Interviewer: The target is bacterial small ribosomal subunit protein uS17: MSETTVERGTRKVRKGTVVSKSGDKSITVRVERRLLHPIYGKVVKTSKKFHAHDEANVAKVGDTVTIMETRPLSKTKRWRLVSVEEK

The starting nanobody, numbered sequentially, is: QVQLQESGGGLVQAGGSLRLSCAASGSTSHILSWGWYRQAPGKEREQVAGITADGDIYYADSVKGRFTISRDNDTVYLQMNSLKPEDTAVYYCAASHSYLDRYTGRMNYWGQGTQVTVSS

Predicted structure:
């Protein structure tokens, strides 16, 4: 039996597509979500843009990436690149 | 596709040194982490050392202070000093598209392994 132990602060993970790069080591990632409307019970699609740090400068526009919430860099970027989907 | 090729294994006396190399070829632009793993006969494979594209480095306690991992572009090295008979194993190079895989041990690509034998 395994058990996930979360330290102070839960790190959130999002998967999306890089839609732009701005400045050094900065990417903008579009993440789509499907939500079940709490009252009407139908599926709603939304999208949101996240600003993320790409320390190694590996991501390109069009890449599918995974980003993770980061607390120490809280200026304009709360997210960092953690993986790039191969394709 | 990425291919990994290890080299530098061999037979060495206890107290000696070896330097392993791992050359990556193919579509290497999205590799974010590399690792060296080893498997001795009858044992589970274990991570020995790891390095990431953003410069983070990991060593297993059993090799800390004796082994040094380094990277030059698509080539990763493992300098092994003060070798002990307990270090005898097949050593594997591995690579991943994720920084997180160094925590899980689930790597995308593996080399064929190189034998390291440390005689007493």
């Amino acid at each position: 039996m395994s058990e996930t132990t979360v330290e102070r602060g839960t790190r959130k993970v999002r998967k999306g597509t890089v839609v732009s790069k701005s400045g050094d080591k900065s990417i903008t990632v579009r993440v789509e979500r499907r939500l079940l409307h709490p009252i009407y019970g139908k599926v709603v699609k939304t999208s949101k843009k996240f600003h993320a740090h790409d320390e190694a400068n590996v991501a390109k526009v069009g890449d599918t990436v995974t980003i993770m919430e980061t607390r120490p860099l809280s200026k304009t970027k709360r997210w960092r690149l953690v993986s790039v989907e191969e394709k | 596709q990425v291919q990994l090729q290890e080299s530098g294994g061999g037979l060495v006396q206890a107290g000696g040194s070896l330097r392993l190399s791992c050359a990556a070829s193919g579509s290497t632009s999205h590799i974010l982490s590399w690792g060296w793993y080893r498997q001795a006969p009858g044992k589970e494979r274990e991570q020995v050392a790891g390095i990431t594209a953003d410069g983070d480095i990991y060593y297993a306690d059993s090799v800390k202070g004796r082994f040094t991992i380094s990277r030059d572009n698509d080539t990763v090295y493992l300098q092994m000093n003060s070798l002990k008979p307990e270090d005898t194993a097949v050593y594997y190079c591995a690579a991943s598209h994720s920084y997180l895989d160094r925590y899980t041990g689930r790597m995308n690509y593996w080399g064929q392994g190189t034998q390291v034998t440390v005689s007493s």

Designer: All structures and outcomes here come from comparing computed predictions, not from measurements.

Interviewer: The first design is S29->R + H30->K, in the binder's CDR1. S29 grazes target V58 and K60, while H30 hydrogen-bonds to target D63 and rests on V84. What happens?

Designer: Predicted affinity is far higher, and this becomes the running best. R29 forms a salt bridge with target D63 and hydrogen-bonds to the V58 backbone, despite lying against the positive K60. K30 keeps the contact with target V84 and bonds to the E85 backbone. Longer side chains probably reach more polar partners, though neither mutation can be credited alone.

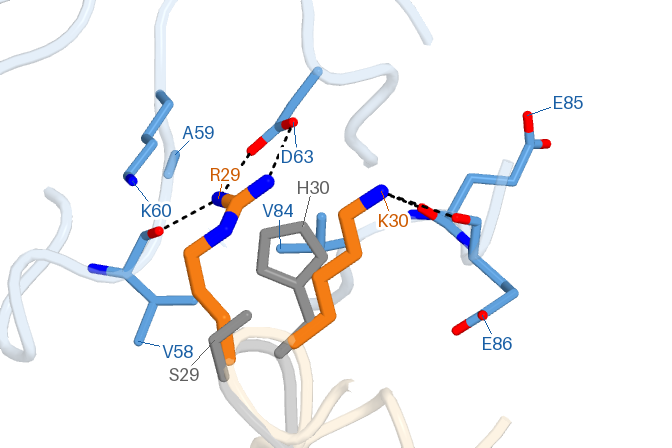
S29->R + H30->K, with old side chains gray, new ones orange and target residues, including V58, D63 and E85, blue. Each close-up shows one of several predicted models, with close polar atoms joined by dashes; the discussion ignores those that don't recur across predictions.

Interviewer: From there, what about R29->S + D54->T? R29 pairs with target D63, and D54, in CDR2, touches target E55.

Designer: It is a poorer predicted binder. S29 only brushes target V58, and binder K30 trades target E85 for D63. T54 adds contact with target A56, apparently too little to replace the arginine's bonds.

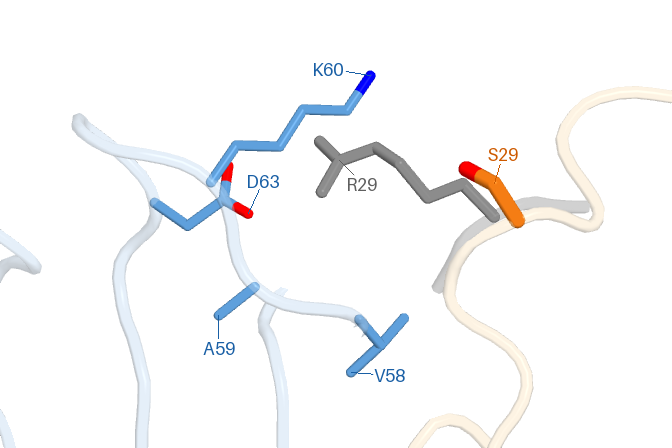
R29->S beside target V58, K60 and D63.

Interviewer: And K30->N + A53->I? K30 meets target V84 and E85, while A53, in CDR2, skims target A56.

Designer: The pair is predicted to be very harmful. The nanobody cannot be placed reliably, so contacts offer no explanation. Asparagine may be too short to stand in for lysine.

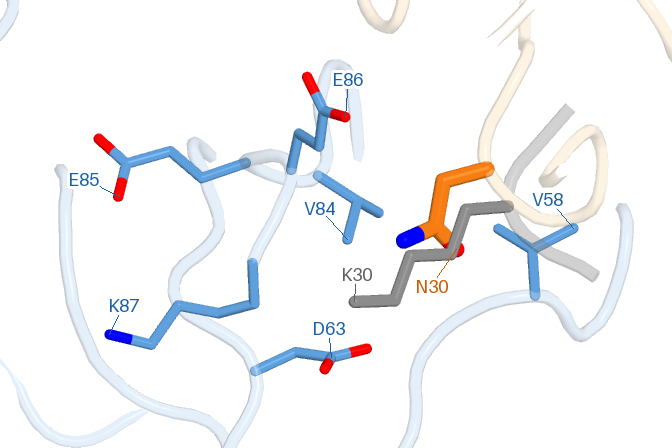
K30->N near target D63, V84 and E85.

Interviewer: In CDR3, S98 rests on target S83, and Y99 lies against target L81 and V82, bonding backbone to backbone with V82. What does S98->T + Y99->D do?

Designer: Predicted affinity is much lower, with no dependable pose. Replacing an aromatic ring with a charge beside hydrophobic residues is a plausible cause.

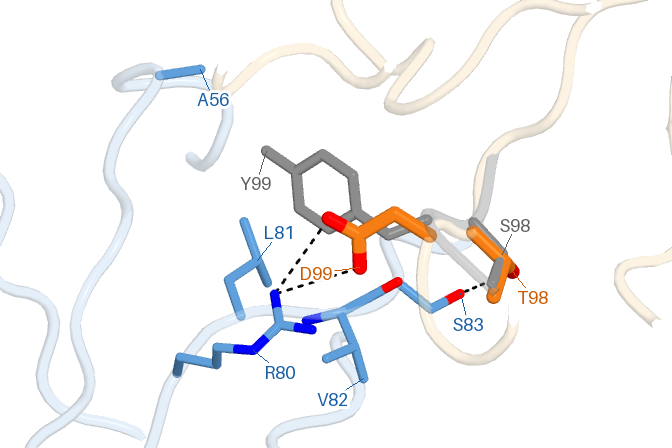
S98->T + Y99->D by target L81, V82 and S83.

Interviewer: How about S27->G + R29->G? S27, in CDR1, just reaches target E86, and R29 bonds to target V58 and D63.

Designer: That gives a far poorer predicted binder. G27 has no lasting contact, and G29 hardly meets target V58. Binder K30 switches to target D63 and binder Y109 bonds to target E86, but the arginine's bonds are gone. The glycines may also loosen the loop.

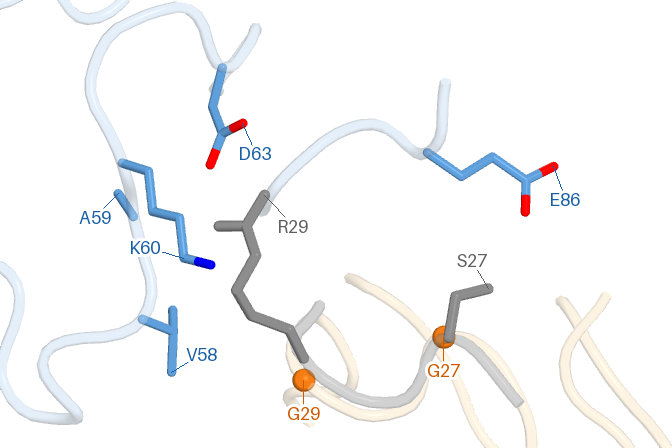
S27->G + R29->G with target V58, D63 and E86.

Interviewer: Take L32->A + H97->R. L32, in CDR1, sits against target V58 and S83. H97, in CDR3, pairs its backbone with target V84 and hydrogen-bonds to E86.

Designer: Together they are predicted to be very harmful. No clear binding arrangement emerges. Alanine may leave a gap where leucine fits, but this design cannot separate the mutations.

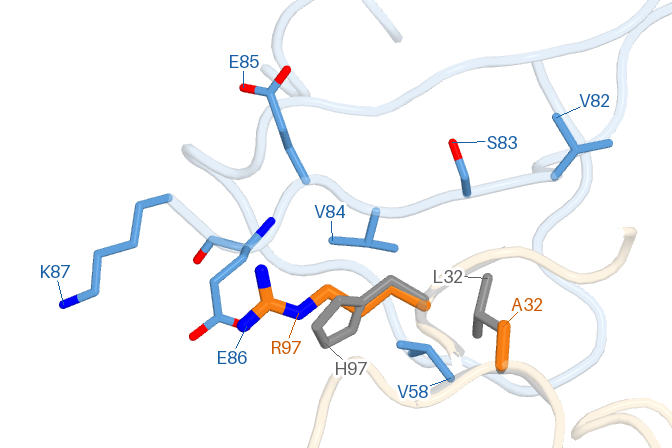
L32->A + H97->R overlaid on the earlier design's pose, near target V58, S83 and E86.

Interviewer: What of Y99->F + Y109->S? Y99 covers target L81 and V82, and Y109, also in CDR3, grazes target E86.

Designer: Predicted affinity is far lower, and the placement is uncertain. Phenylalanine keeps the ring and Y109 contributes little contact, so the interface doesn't readily explain this.

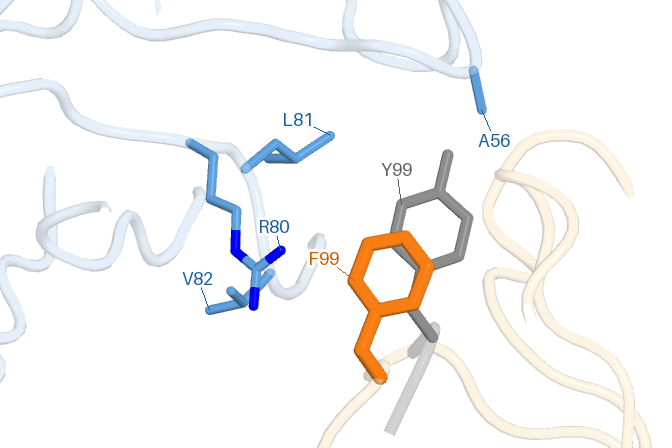
Y99->F beside target R80, L81 and V82.

Interviewer: And K30->E + L32->R? K30 contacts target V84 and E85, and L32 contacts target V58 and S83.

Designer: This is a much poorer predicted binder, without a trustworthy pose. Glutamate may be repelled by target D63, E85 and E86, while arginine brings a charge to a partly hydrophobic spot.

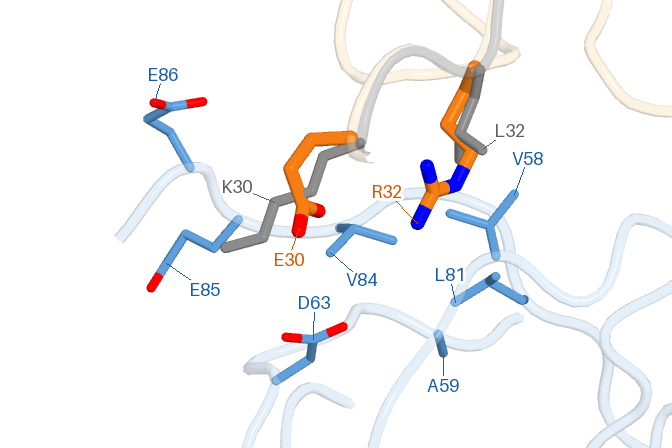
K30->E + L32->R overlaid on the earlier design's pose, near target V58, D63 and E85.

Interviewer: How does S98->D + Y109->V fare? S98 leans on target S83, and Y109 lightly touches target E86.

Designer: It is predicted to be strongly harmful. D98 only skims target V82 and S83, V109 makes no stable contact, and binder L100 leaves target M68. New bonds from binder K30 to target D63 and binder H97 to target S83 don't compensate. Aspartate may disturb how CDR3 lies along the target strand.

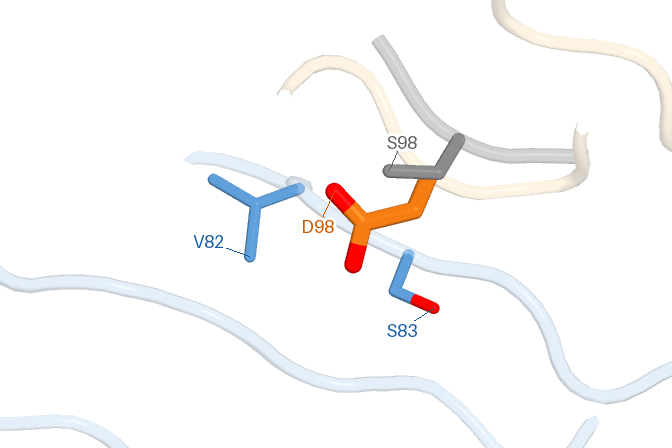
S98->D next to target V82 and S83.

Interviewer: Consider S27->L + Y99->Q. S27 brushes target E86, and Y99 lies on target L81 and V82.

Designer: Predicted affinity is much lower, with no settled pose. Glutamine probably covers those hydrophobic residues less well, although the leucine could share the blame.

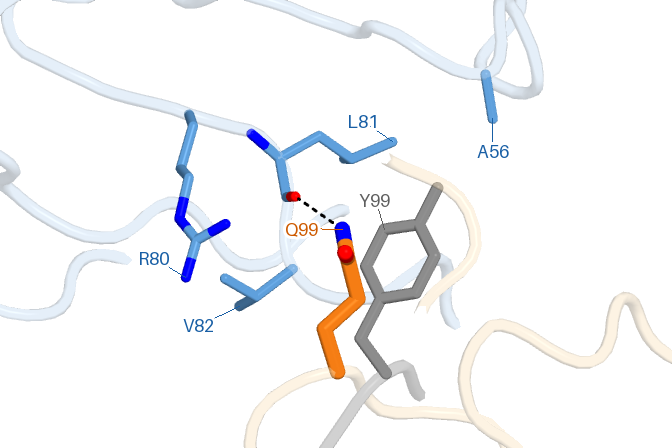
Y99->Q near target L81 and V82.

Interviewer: What about T52->Q + H97->R? T52, in CDR2, has no consistent target contact, and H97 bonds to target V84 and E86.

Designer: The pair is predicted to be helpful and joins R29 and K30 in the running best. R97 keeps the backbone pairing with target V84, adds packing and hydrogen bonding there, and forms a salt bridge with E86. Q52 stays off the interface, so arginine is the likelier contributor, though it isn't isolated. That also suggests L32->A is the problem in the earlier pairing with H97->R.

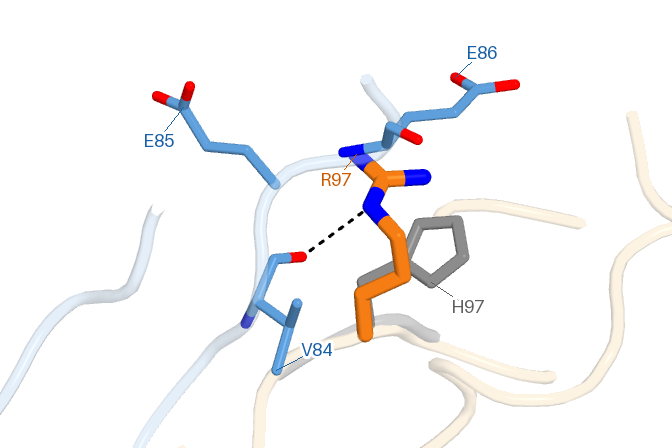
H97->R alongside target V84, E85 and E86.

Interviewer: On that design, what does R29->K + R97->V do? The arginines form salt bridges with target D63 and E86, respectively.

Designer: It makes a far poorer predicted binder that cannot be positioned with confidence. Valine cannot form a salt bridge, and lysine may not reproduce arginine's hydrogen bonds despite its charge.

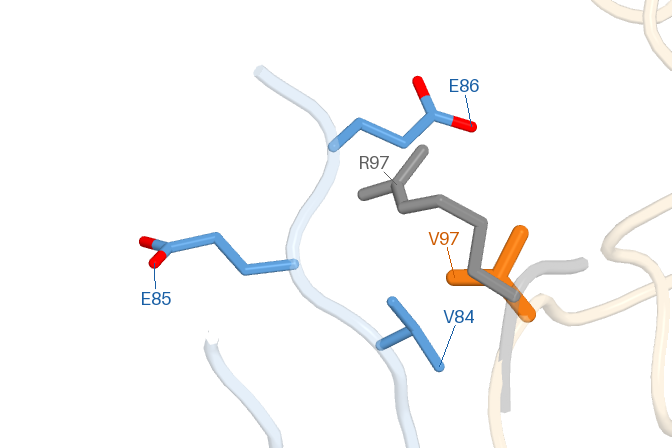
R97->V by target V84, E85 and E86.

Interviewer: And K30->R + L32->R? K30 now bonds to the backbone of target E85, E86 and K87, while L32 still meets target V58 and S83.

Designer: Predicted affinity is far lower, and no reliable pose appears. Position 30 stays positive this time, so suspicion falls on losing the leucine, without proof.

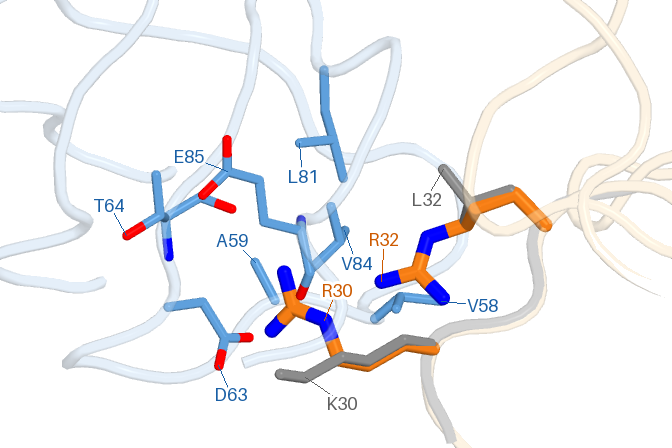
K30->R + L32->R overlaid on the earlier design's pose, near target V58, D63 and V84.

Interviewer: How about R29->A + L100->K? R29 engages target V58, K60 and D63, and L100, in CDR3, nestles against target M68 and V82.

Designer: These are predicted to be very harmful. The nanobody shifts, A29 scarcely reaches target V58, and K100 finds no steady partner. Binder K30 swaps its bonds to target E85 and E86 for V58, and binder Y103 meets target V13 and T66. Losing both polar and hydrophobic anchoring probably lets it slide.

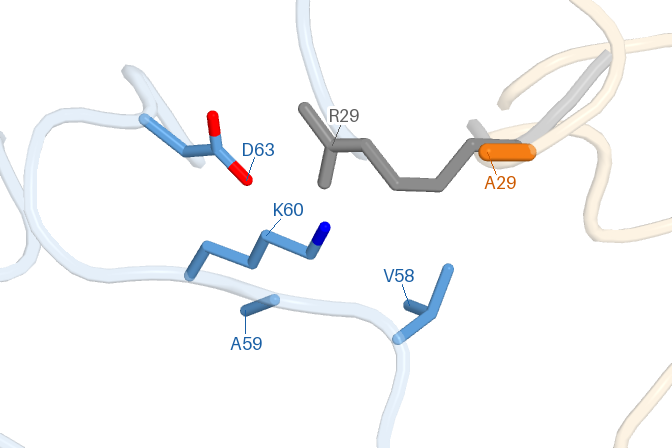
R29->A with target V58, K60 and D63.

Interviewer: What happens with R29->N + A53->V? R29 bonds to target V58 and D63, and A53 grazes target A56.

Designer: The result is a much poorer predicted binder. V53 settles against target A56 and binder Y109 bonds to target E86, but N29 only brushes target V58 and K60. Binder K30 also loses its bonds to target E85 and E86. Short, neutral asparagine seems unable to do arginine's job.

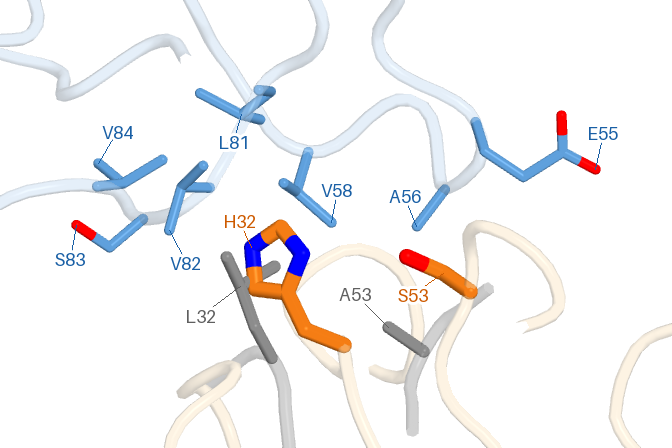
L32->H + A53->S near target A56, V58 and S83.



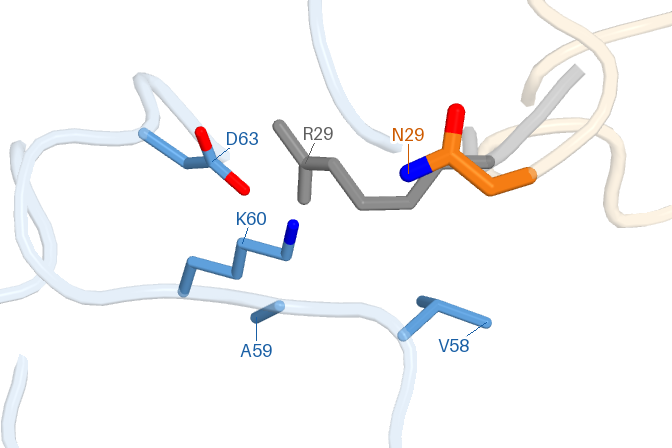
R29->N near target V58, K60 and D63.

Interviewer: And L32->H + A53->S, made from the same running best just before that design? L32 rests on target V58 and S83, and A53 skims target A56.

Designer: Predicted affinity is much lower, and the pose is unresolved. Polar histidine may suit target V58 poorly, in keeping with the other replacements of L32.

Interviewer: What about D54->E + Y109->M? D54 lies against target E55, and Y109 just touches target E86.

Designer: Predicted affinity is lower. E54 still meets target E55, while M109 has no lasting contact. Binder R97 loses its added packing and hydrogen bonding at target V84, so Y109 may help position it.

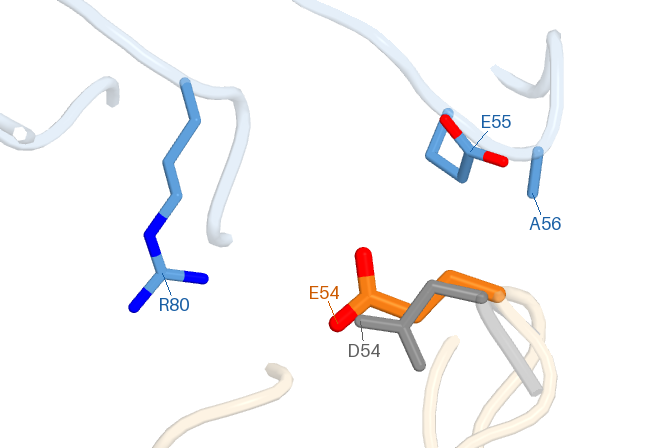
D54->E beside target E55, A56 and R80.

Interviewer: Which design is best overall?

Designer: The one carrying S29->R + H30->K + T52->Q + H97->R, a far better predicted binder than the start, with a moderately confident interface: QVQLQESGGGLVQAGGSLRLSCAASGSTRKILSWGWYRQAPGKEREQVAGIQADGDIYYADSVKGRFTISRDNDTVYLQMNSLKPEDTAVYYCAASRSYLDRYTGRMNYWGQGTQVTVSS

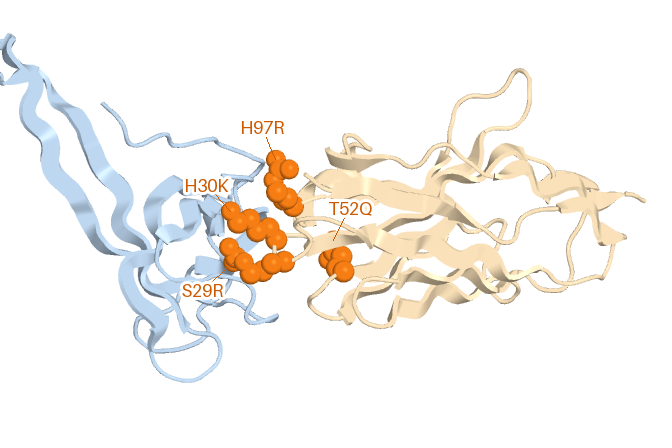
The final complex, with the target pale blue, the binder pale orange and side chains that differ from the start as orange spheres.

Interviewer: So what does this target want from a binder?

Designer: The predictions favor long, positive side chains facing its acidic residues and exposed backbone: R29 at target D63 and V58, K30 along target E85 to K87, and R97 at target V84 and E86. They also favor hydrophobic packing, with L32 on target V58, Y99 on target L81 and V82, and L100 on target M68 and V82. A small S98 fits between R97 and Y99, whose backbones pair with the target strand.

They disfavor shortening the arginines, making positions 30, 98 or 99 acidic, putting charged or polar residues at the hydrophobic contacts, and replacing Y109. Because the mutations all come in pairs, each preference at a single position remains an inference.